The target is a DUF2190 family protein, possibly a single domain of it.

Target sequence: MAKGIFVQEGKALDYYNDGGAAIAYGDVVLMGALLGVAECDIPVGGLGAVSISGVYEMPADTGTAYAQGDALYWDASNKRVTKTSDSNTACGHAAAAKTSSAARALVRIG

Starting nanobody, numbered sequentially along the chain: DVQLVESGGGLVNPGGSLRLSCAASGRTSSPGLMGWFRQAPGKEREFVVAIGRTGRTFDAVSLEGRFTISRDNAKNTVYLQINSLRPEDTAVYYCASISGIALDLLERPEAWAYWGQGTLVTVSS

Modelled complex:
């Protein structure tokens, strides 16, 4: 029977960037369905820390209010958080309410 | 979106050699990290080796250097040279690709984004 074996604390991962472009500090990094935020600049072929937990102030869609605890999704095309799940990666939950007109939200990823 | 097609599998005698190919398509640029896994009958998929676009290689420790990976970025193709083949090397060999990976998850098949259909290597007595 499979068991969970502790490997490391799951707050950040050492990420090897072999994409077509450098990753900048603060960029959202998608690892399949797992979403993280780069903790440093990571050049192509380089290794750097990507946080997979925490509360982040992130760009968010306008015209929609969030309640604390709402499930949120990352819209990679528009590079912002939304409540719309279709074709978007789970991003975590709203850490605080967001008014409809606000363009940024506090998001708990992880 | 990346499509991966393996080729070069077949039946070989113990002690022989084989060269597998994996061609990548469907991207606007070279694929990122590319690697090989294998799955022997009744076993889980096992990491073999990987190579990044810059030529950096990552080898499974248990395979004793008998597996050499190389890459032709102009053709978006990686090659796996398998030497001194043993019956234990009989498996379906899968090509995989990903644009970036958490290093501690490199040997985990579930961490890789794109997969080929596999090519069968059989080492007979």
């Amino acid at each position: 029977m499979a068991k969970g074996i502790f490997v490391q604390e799951g707050k950040a991962l050492d990420y090897y960037n072999d994409g077509g472009a450098a990753i900048a500090y603060g960029d959202v990094v998608l690892m399949g369905a797992l979403l993280g935020v780069a903790e440093c600049d990571i050049p192509v072929g380089g290794l750097g820390a990507v946080s997979i937990s925490g509360v982040y102030e992130m760009p968010a869609d306008t015209g929609t209010a969030y309640a604390q605890g709402d499930a949120l999704y990352w819209d990679a095309s528009n590079k912002r958080v939304t409540k719309t799940s279709d074709s978007n990666t789970a991003c975590g939950h709203a850490a605080a309410a967001k008014t409809s007109s606000a363009a940024r939200a506090l998001v708990r990823i992880g | 979106d990346v499509q991966l097609v393996e080729s070069g599998g077949g039946l070989v005698n113990p002690g022989g050699s084989l060269r597998l190919s994996c061609a990548a398509s469907g991207r606007t640029s070279s694929p990122g990290l590319m690697g090989w896994f294998r799955q022997a009958p009744g076993k889980e998929r096992e990491f073999v080796v990987a190579i990044g676009r810059t030529g950096r290689t990552f080898d499974a420790v248990s395979l004793e250097g008998r597996f050499t990976i190389s890459r032709d970025n102009a053709k978006n193709t990686v090659y796996l040279q398998i030497n001194s083949l043993r019956p234990e090397d009989t498996a379906v060999y899968y090509c995989a690709s990903i644009s970036g990976i958490a290093l501690d998850l490199l040997e985990r098949p579930e961490a890789w984004a794109y997969w080929g259909q596999g090519t069968l290597v059989t080492v007979s007595s």

All structures and effects on binding described here come from computation, not measurement.

The first round combines G52L and R53P in the binder's CDR2 with D104F in CDR3, and the variant is predicted to bind more weakly than the starting design. Neither molecule settles convincingly on the target, so contacts cannot explain the difference. The starting design remains the reference, the best design so far.

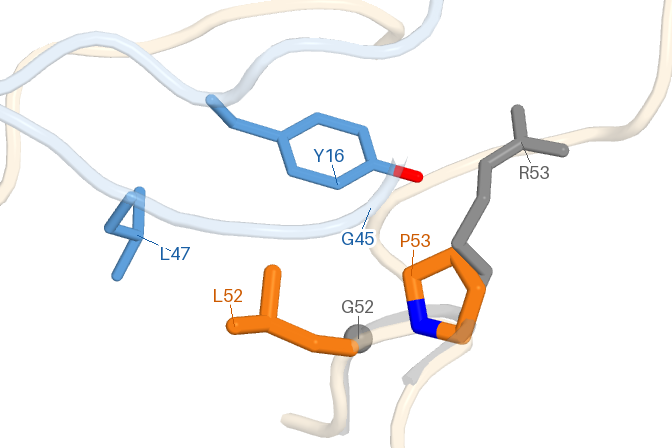
R53P and G52L near target Tyr16, Gly45 and Leu47, with the old binder laid onto the new pose, old side chains in gray, new ones in orange and target residues in blue. The close-ups each come from a single predicted structure, whose polar contacts are dashed; the text follows the consensus of the predictions, so the two can differ.

R53T, in CDR2, is predicted to be beneficial and becomes the reference. A defined binding mode emerges, in which Thr53 rests against target Asp18 and hydrogen-bonds to it, including through backbone. A short hydroxyl side chain probably fits this spot better than a long, flexible arginine, despite arginine's complementary charge.

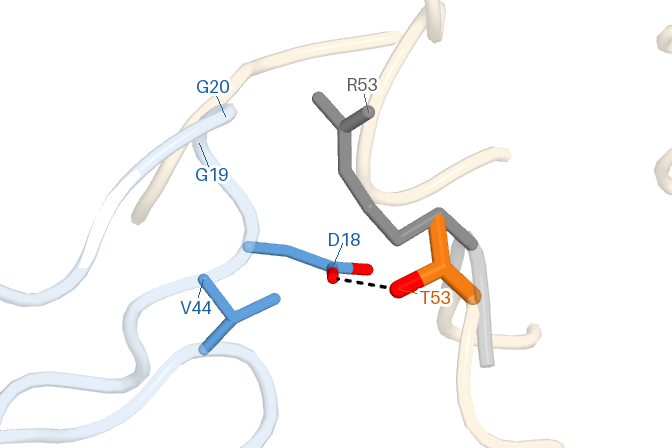
R53T beside target Asp18, Gly19, Gly20 and Val44.

In CDR1, G32K is predicted to be severely damaging and is dropped. Binder Gly32 only grazes target Asp18, and with lysine the complex loses its defined arrangement. The nearby acid evidently does not make a positive charge welcome.

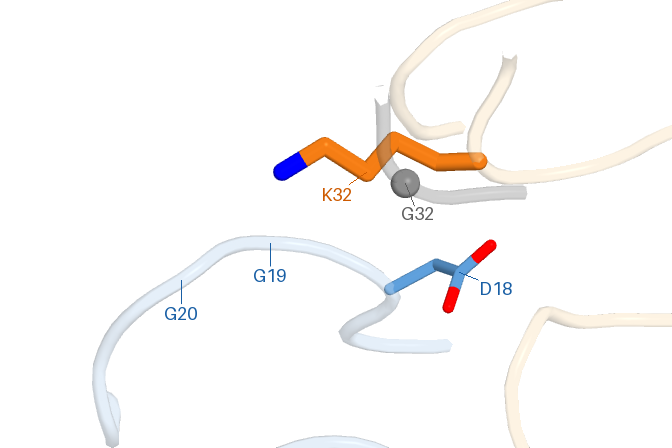
G32K with target Asp18, Gly19 and Gly20.

With G32T, the binder is predicted to bind much more weakly, so glycine stays. The light touch on target Asp18 again gives way to an uncertain placement. Even a small side chain may crowd this position or restrict a loop that relies on glycine's flexibility.

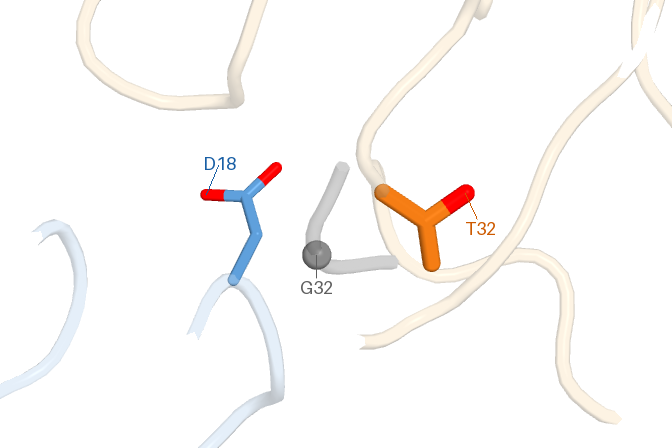
G32T next to target Asp18.

The CDR3 substitution I101R is predicted to be strongly deleterious and is set aside. Ile101 forms a main-chain hydrogen bond with the backbone of target Tyr16, while the arginine variant has no reliable placement. Arginine could in principle make the same bond, so its length or charge is the likelier problem.

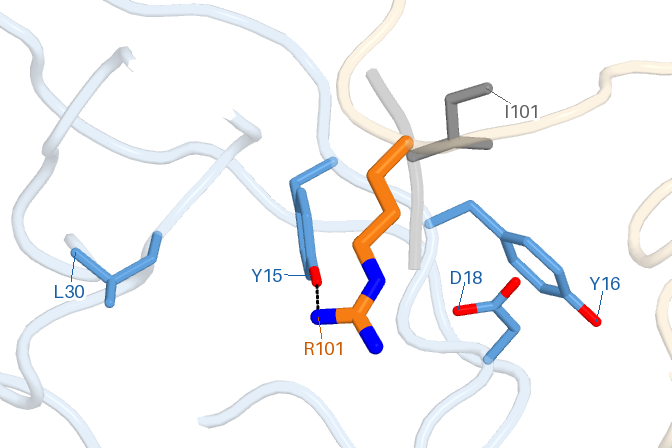
I101R among target Tyr15, Tyr16, Asp18 and Leu30.

D104L, also in CDR3, is predicted to bind far more tightly and gives the new reference. Asp104 has no lasting contact with the target, whereas leucine packs against target Gln8 and Leu13. Replacing an unpartnered charge with a hydrophobic side chain plausibly buries more surface at a lower cost in shed water.

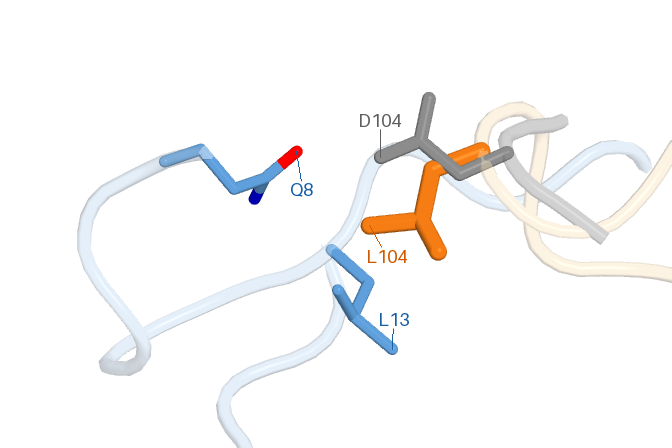
D104L alongside target Gln8 and Leu13.

Further along CDR3, E110D is predicted to be neutral, and the reference keeps Glu110. Neither acid engages the target consistently, so shortening the side chain has little to act on.

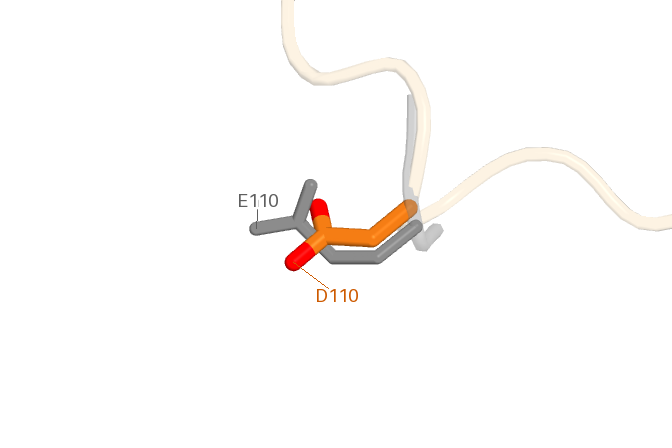
E110D, with no target residue close enough to draw.

For L33N in CDR1, the predicted effect is highly damaging, and leucine is retained. Leu33 lies against target Tyr16 and makes a backbone hydrogen bond to target Asp18. With asparagine the model no longer finds a dependable complex, which suggests that the tyrosine needs a nonpolar partner here.

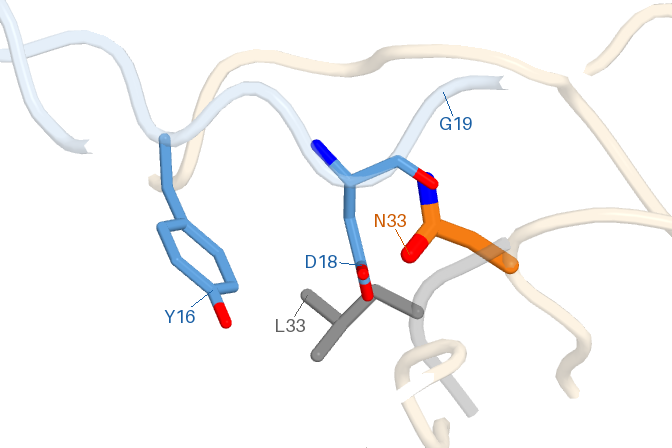
L33N near target Tyr16, Asp18 and Gly19.

The next round tests G100T in CDR3, which is predicted to bind much more weakly and is not kept. Gly100 only brushes target Tyr15, Tyr16 and Asp18. Threonine hydrogen-bonds to Tyr15 and packs against Tyr15 and Asn17, while binder Ile101 gains packing on Tyr16. These added contacts do not account for the loss; strain from putting a branched residue in glycine's place is one possibility.

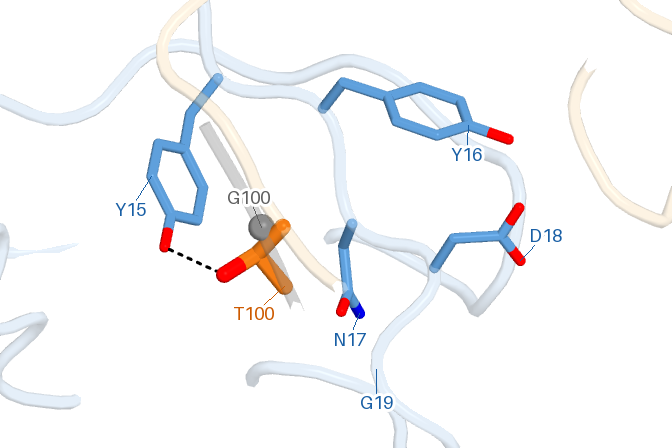
G100T with target Tyr15, Tyr16, Asn17, Asp18 and Gly19.

Together, G32R in CDR1 and G100Y and I101L in CDR3 are predicted to be strongly deleterious, leaving the reference unchanged. The glycines' glancing contacts and the backbone bond from Ile101 to target Tyr16 give way to an ill-defined complex. Both glycines have already proved sensitive, but no single substitution can be blamed, and Leu101 cannot be judged separately.

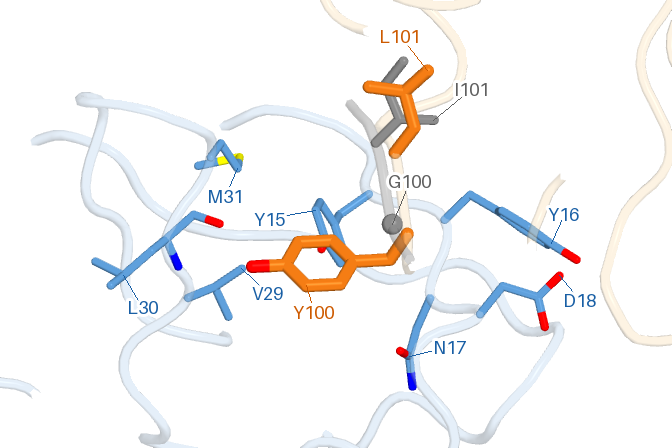
G100Y and I101L near target Tyr15, Tyr16, Asn17 and Asp18, with the variant laid onto the earlier design's pose.

Back in CDR1, G32L is predicted to bind more weakly and is discarded. Leucine skims target Asp18 much as glycine does, and binder Leu33 gains packing against that aspartate. The contacts offer no clear cause, but charged, polar and hydrophobic replacements have all fallen short, pointing to a need for glycine's size or flexibility.

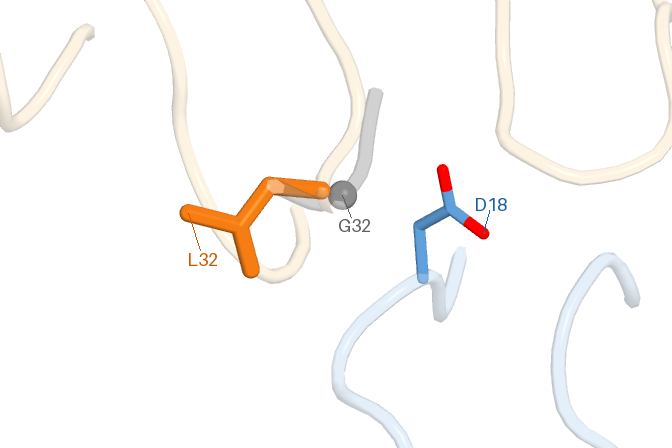
G32L beside target Asp18.

G52I, in CDR2, is predicted to be very damaging, so Gly52 remains. The glycine lightly touches target Tyr16 and Asp18. With isoleucine the binder shifts, and the new side chain meets target Leu30, Gly32 and Ala33 instead. Binder Leu33 loses its packing on target Tyr16, and binder Leu103 its packing on target Leu47. The original arrangement probably has no room for this bulk.

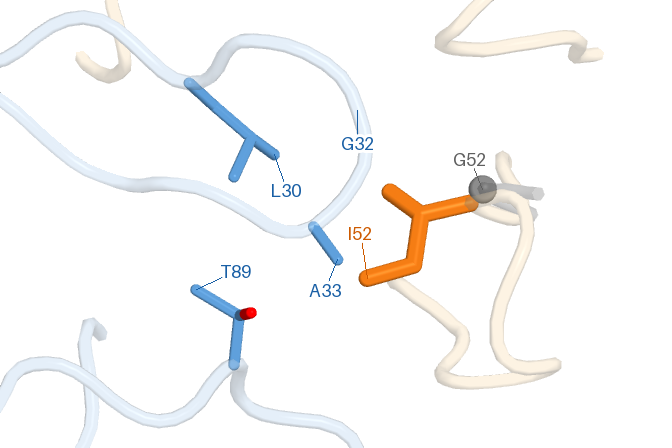
G52I with target Leu30, Gly32, Ala33 and Thr89, the old binder laid onto the new pose.

Much weaker binding is predicted for L104N in CDR3, and the reference keeps its leucine. Asparagine trades packing against target Gln8 and Leu13 for a hydrogen bond to Gln8. Since both aspartate and asparagine fare much worse than the similarly sized leucine, nonpolar character appears to be what counts.

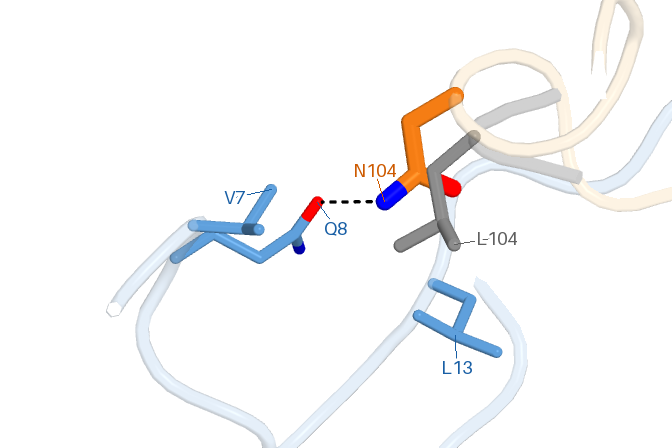
L104N near target Val7, Gln8 and Leu13.

I101V in CDR3 is predicted to be tolerated, with no clear gain, so Ile101 stays. Valine preserves the main-chain hydrogen bond to target Tyr16. Set against the arginine result, this suggests that a compact, β-branched hydrophobic residue suffices to support the backbone pairing.

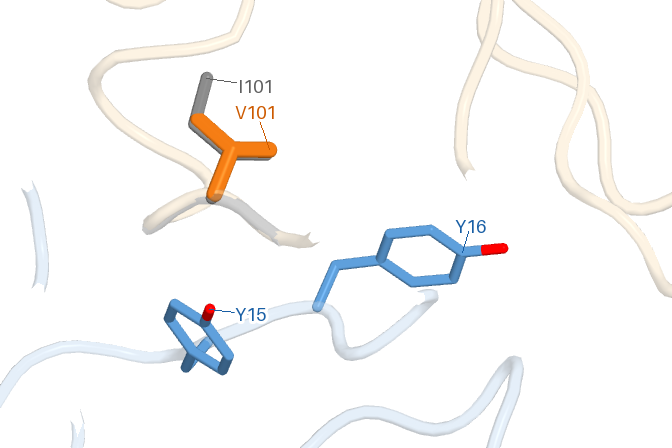
I101V beside target Tyr15 and Tyr16.

A round combining T54Q in CDR2 with A102I and A111Q in CDR3 is predicted to be advantageous, and all three enter the reference. Thr54 only skirts target Tyr16, Val44 and Gly45, whereas the longer glutamine packs against Val44 and Gly45. Ile102 keeps alanine's contact with target Leu13 and also reaches Met31. Position 111 makes no persistent contact with either side chain. Elsewhere, binder Arg56 gains packing on target Tyr16, and binder Leu104 exchanges target Leu13 for Val7. Fuller packing around positions 54 and 102 is a plausible explanation, but the individual contributions are not isolated.

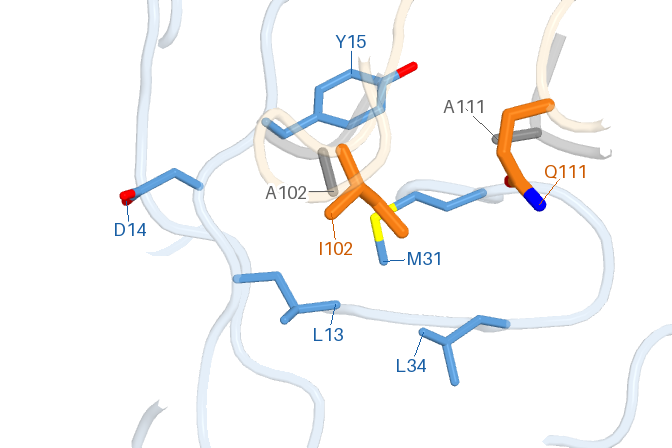
A102I and A111Q, shown with target Leu13, Asp14, Tyr15, Met31 and Leu34.

The predicted effect of A113D in CDR3 is neutral, and it is not carried forward. Neither alanine nor aspartate holds a contact with the target, so the added charge probably stays in solvent.

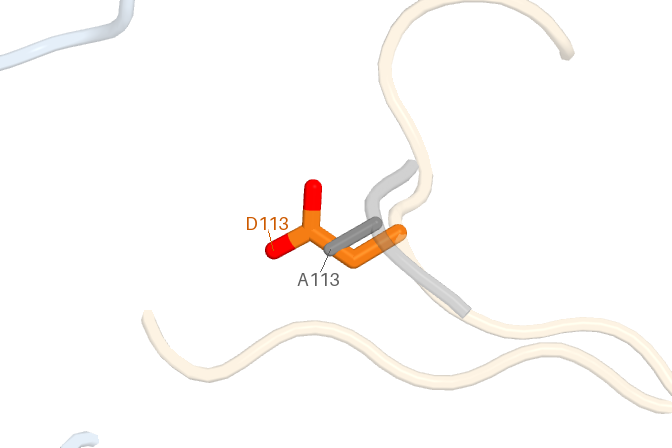
A113D, with no target residue near enough to show.

The best design overall carries R53T, T54Q, A102I, D104L and A111Q. It has a confidently modelled interface and is predicted to bind far more tightly than the starting nanobody.

Its sequence: DVQLVESGGGLVNPGGSLRLSCAASGRTSSPGLMGWFRQAPGKEREFVVAIGTQGRTFDAVSLEGRFTISRDNAKNTVYLQINSLRPEDTAVYYCASISGIILLLLERPEQWAYWGQGTLVTVSS

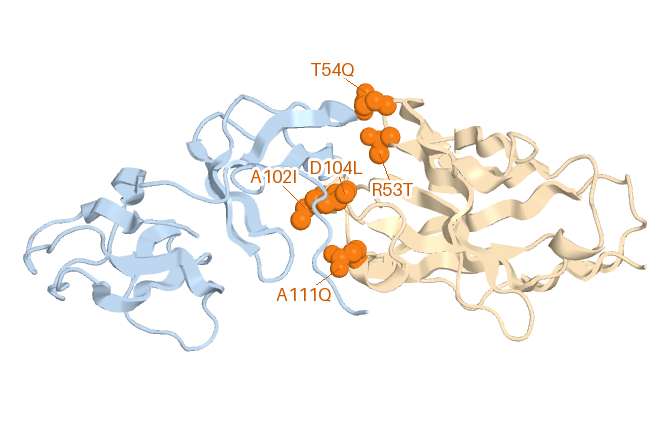
The whole final complex, with the target in pale blue, the binder in pale orange and side chains that differ from the start as orange spheres.

For this target, the predictions favor a CDR3 that pairs backbone to backbone with the stretch from Asp14 to Gly19. Binder Ser99 bonds to target Asp18 and Gly19, Ile101 to Tyr16, and Leu103 to Asp14, with isoleucine or valine serving about equally at 101. Hydrophobic side chains flank this pairing: binder Ile102 on target Leu13 and Met31, Leu103 on Leu47, and Leu104 on Val7. Of these, Leu104 has the clearest independent support.

Target Tyr16 is covered by binder Leu33, Arg56 and Phe58, and position 33 appears to need a nonpolar side chain. Target Asp18 suits a short hydrogen-bonding partner such as binder Thr53. Binder Gln54 adds packing on target Val44 and Gly45, although, like Ile102, it is tested only in combination.

The predictions argue against replacing the binder's glycines at 32, 52 and 100, even when a larger residue adds contacts. They also disfavor arginine at 53 or 101, asparagine at 33, and aspartate or asparagine at 104. Binder positions 110, 111 and 113 stay clear of the target and show no evident route to tighter predicted binding.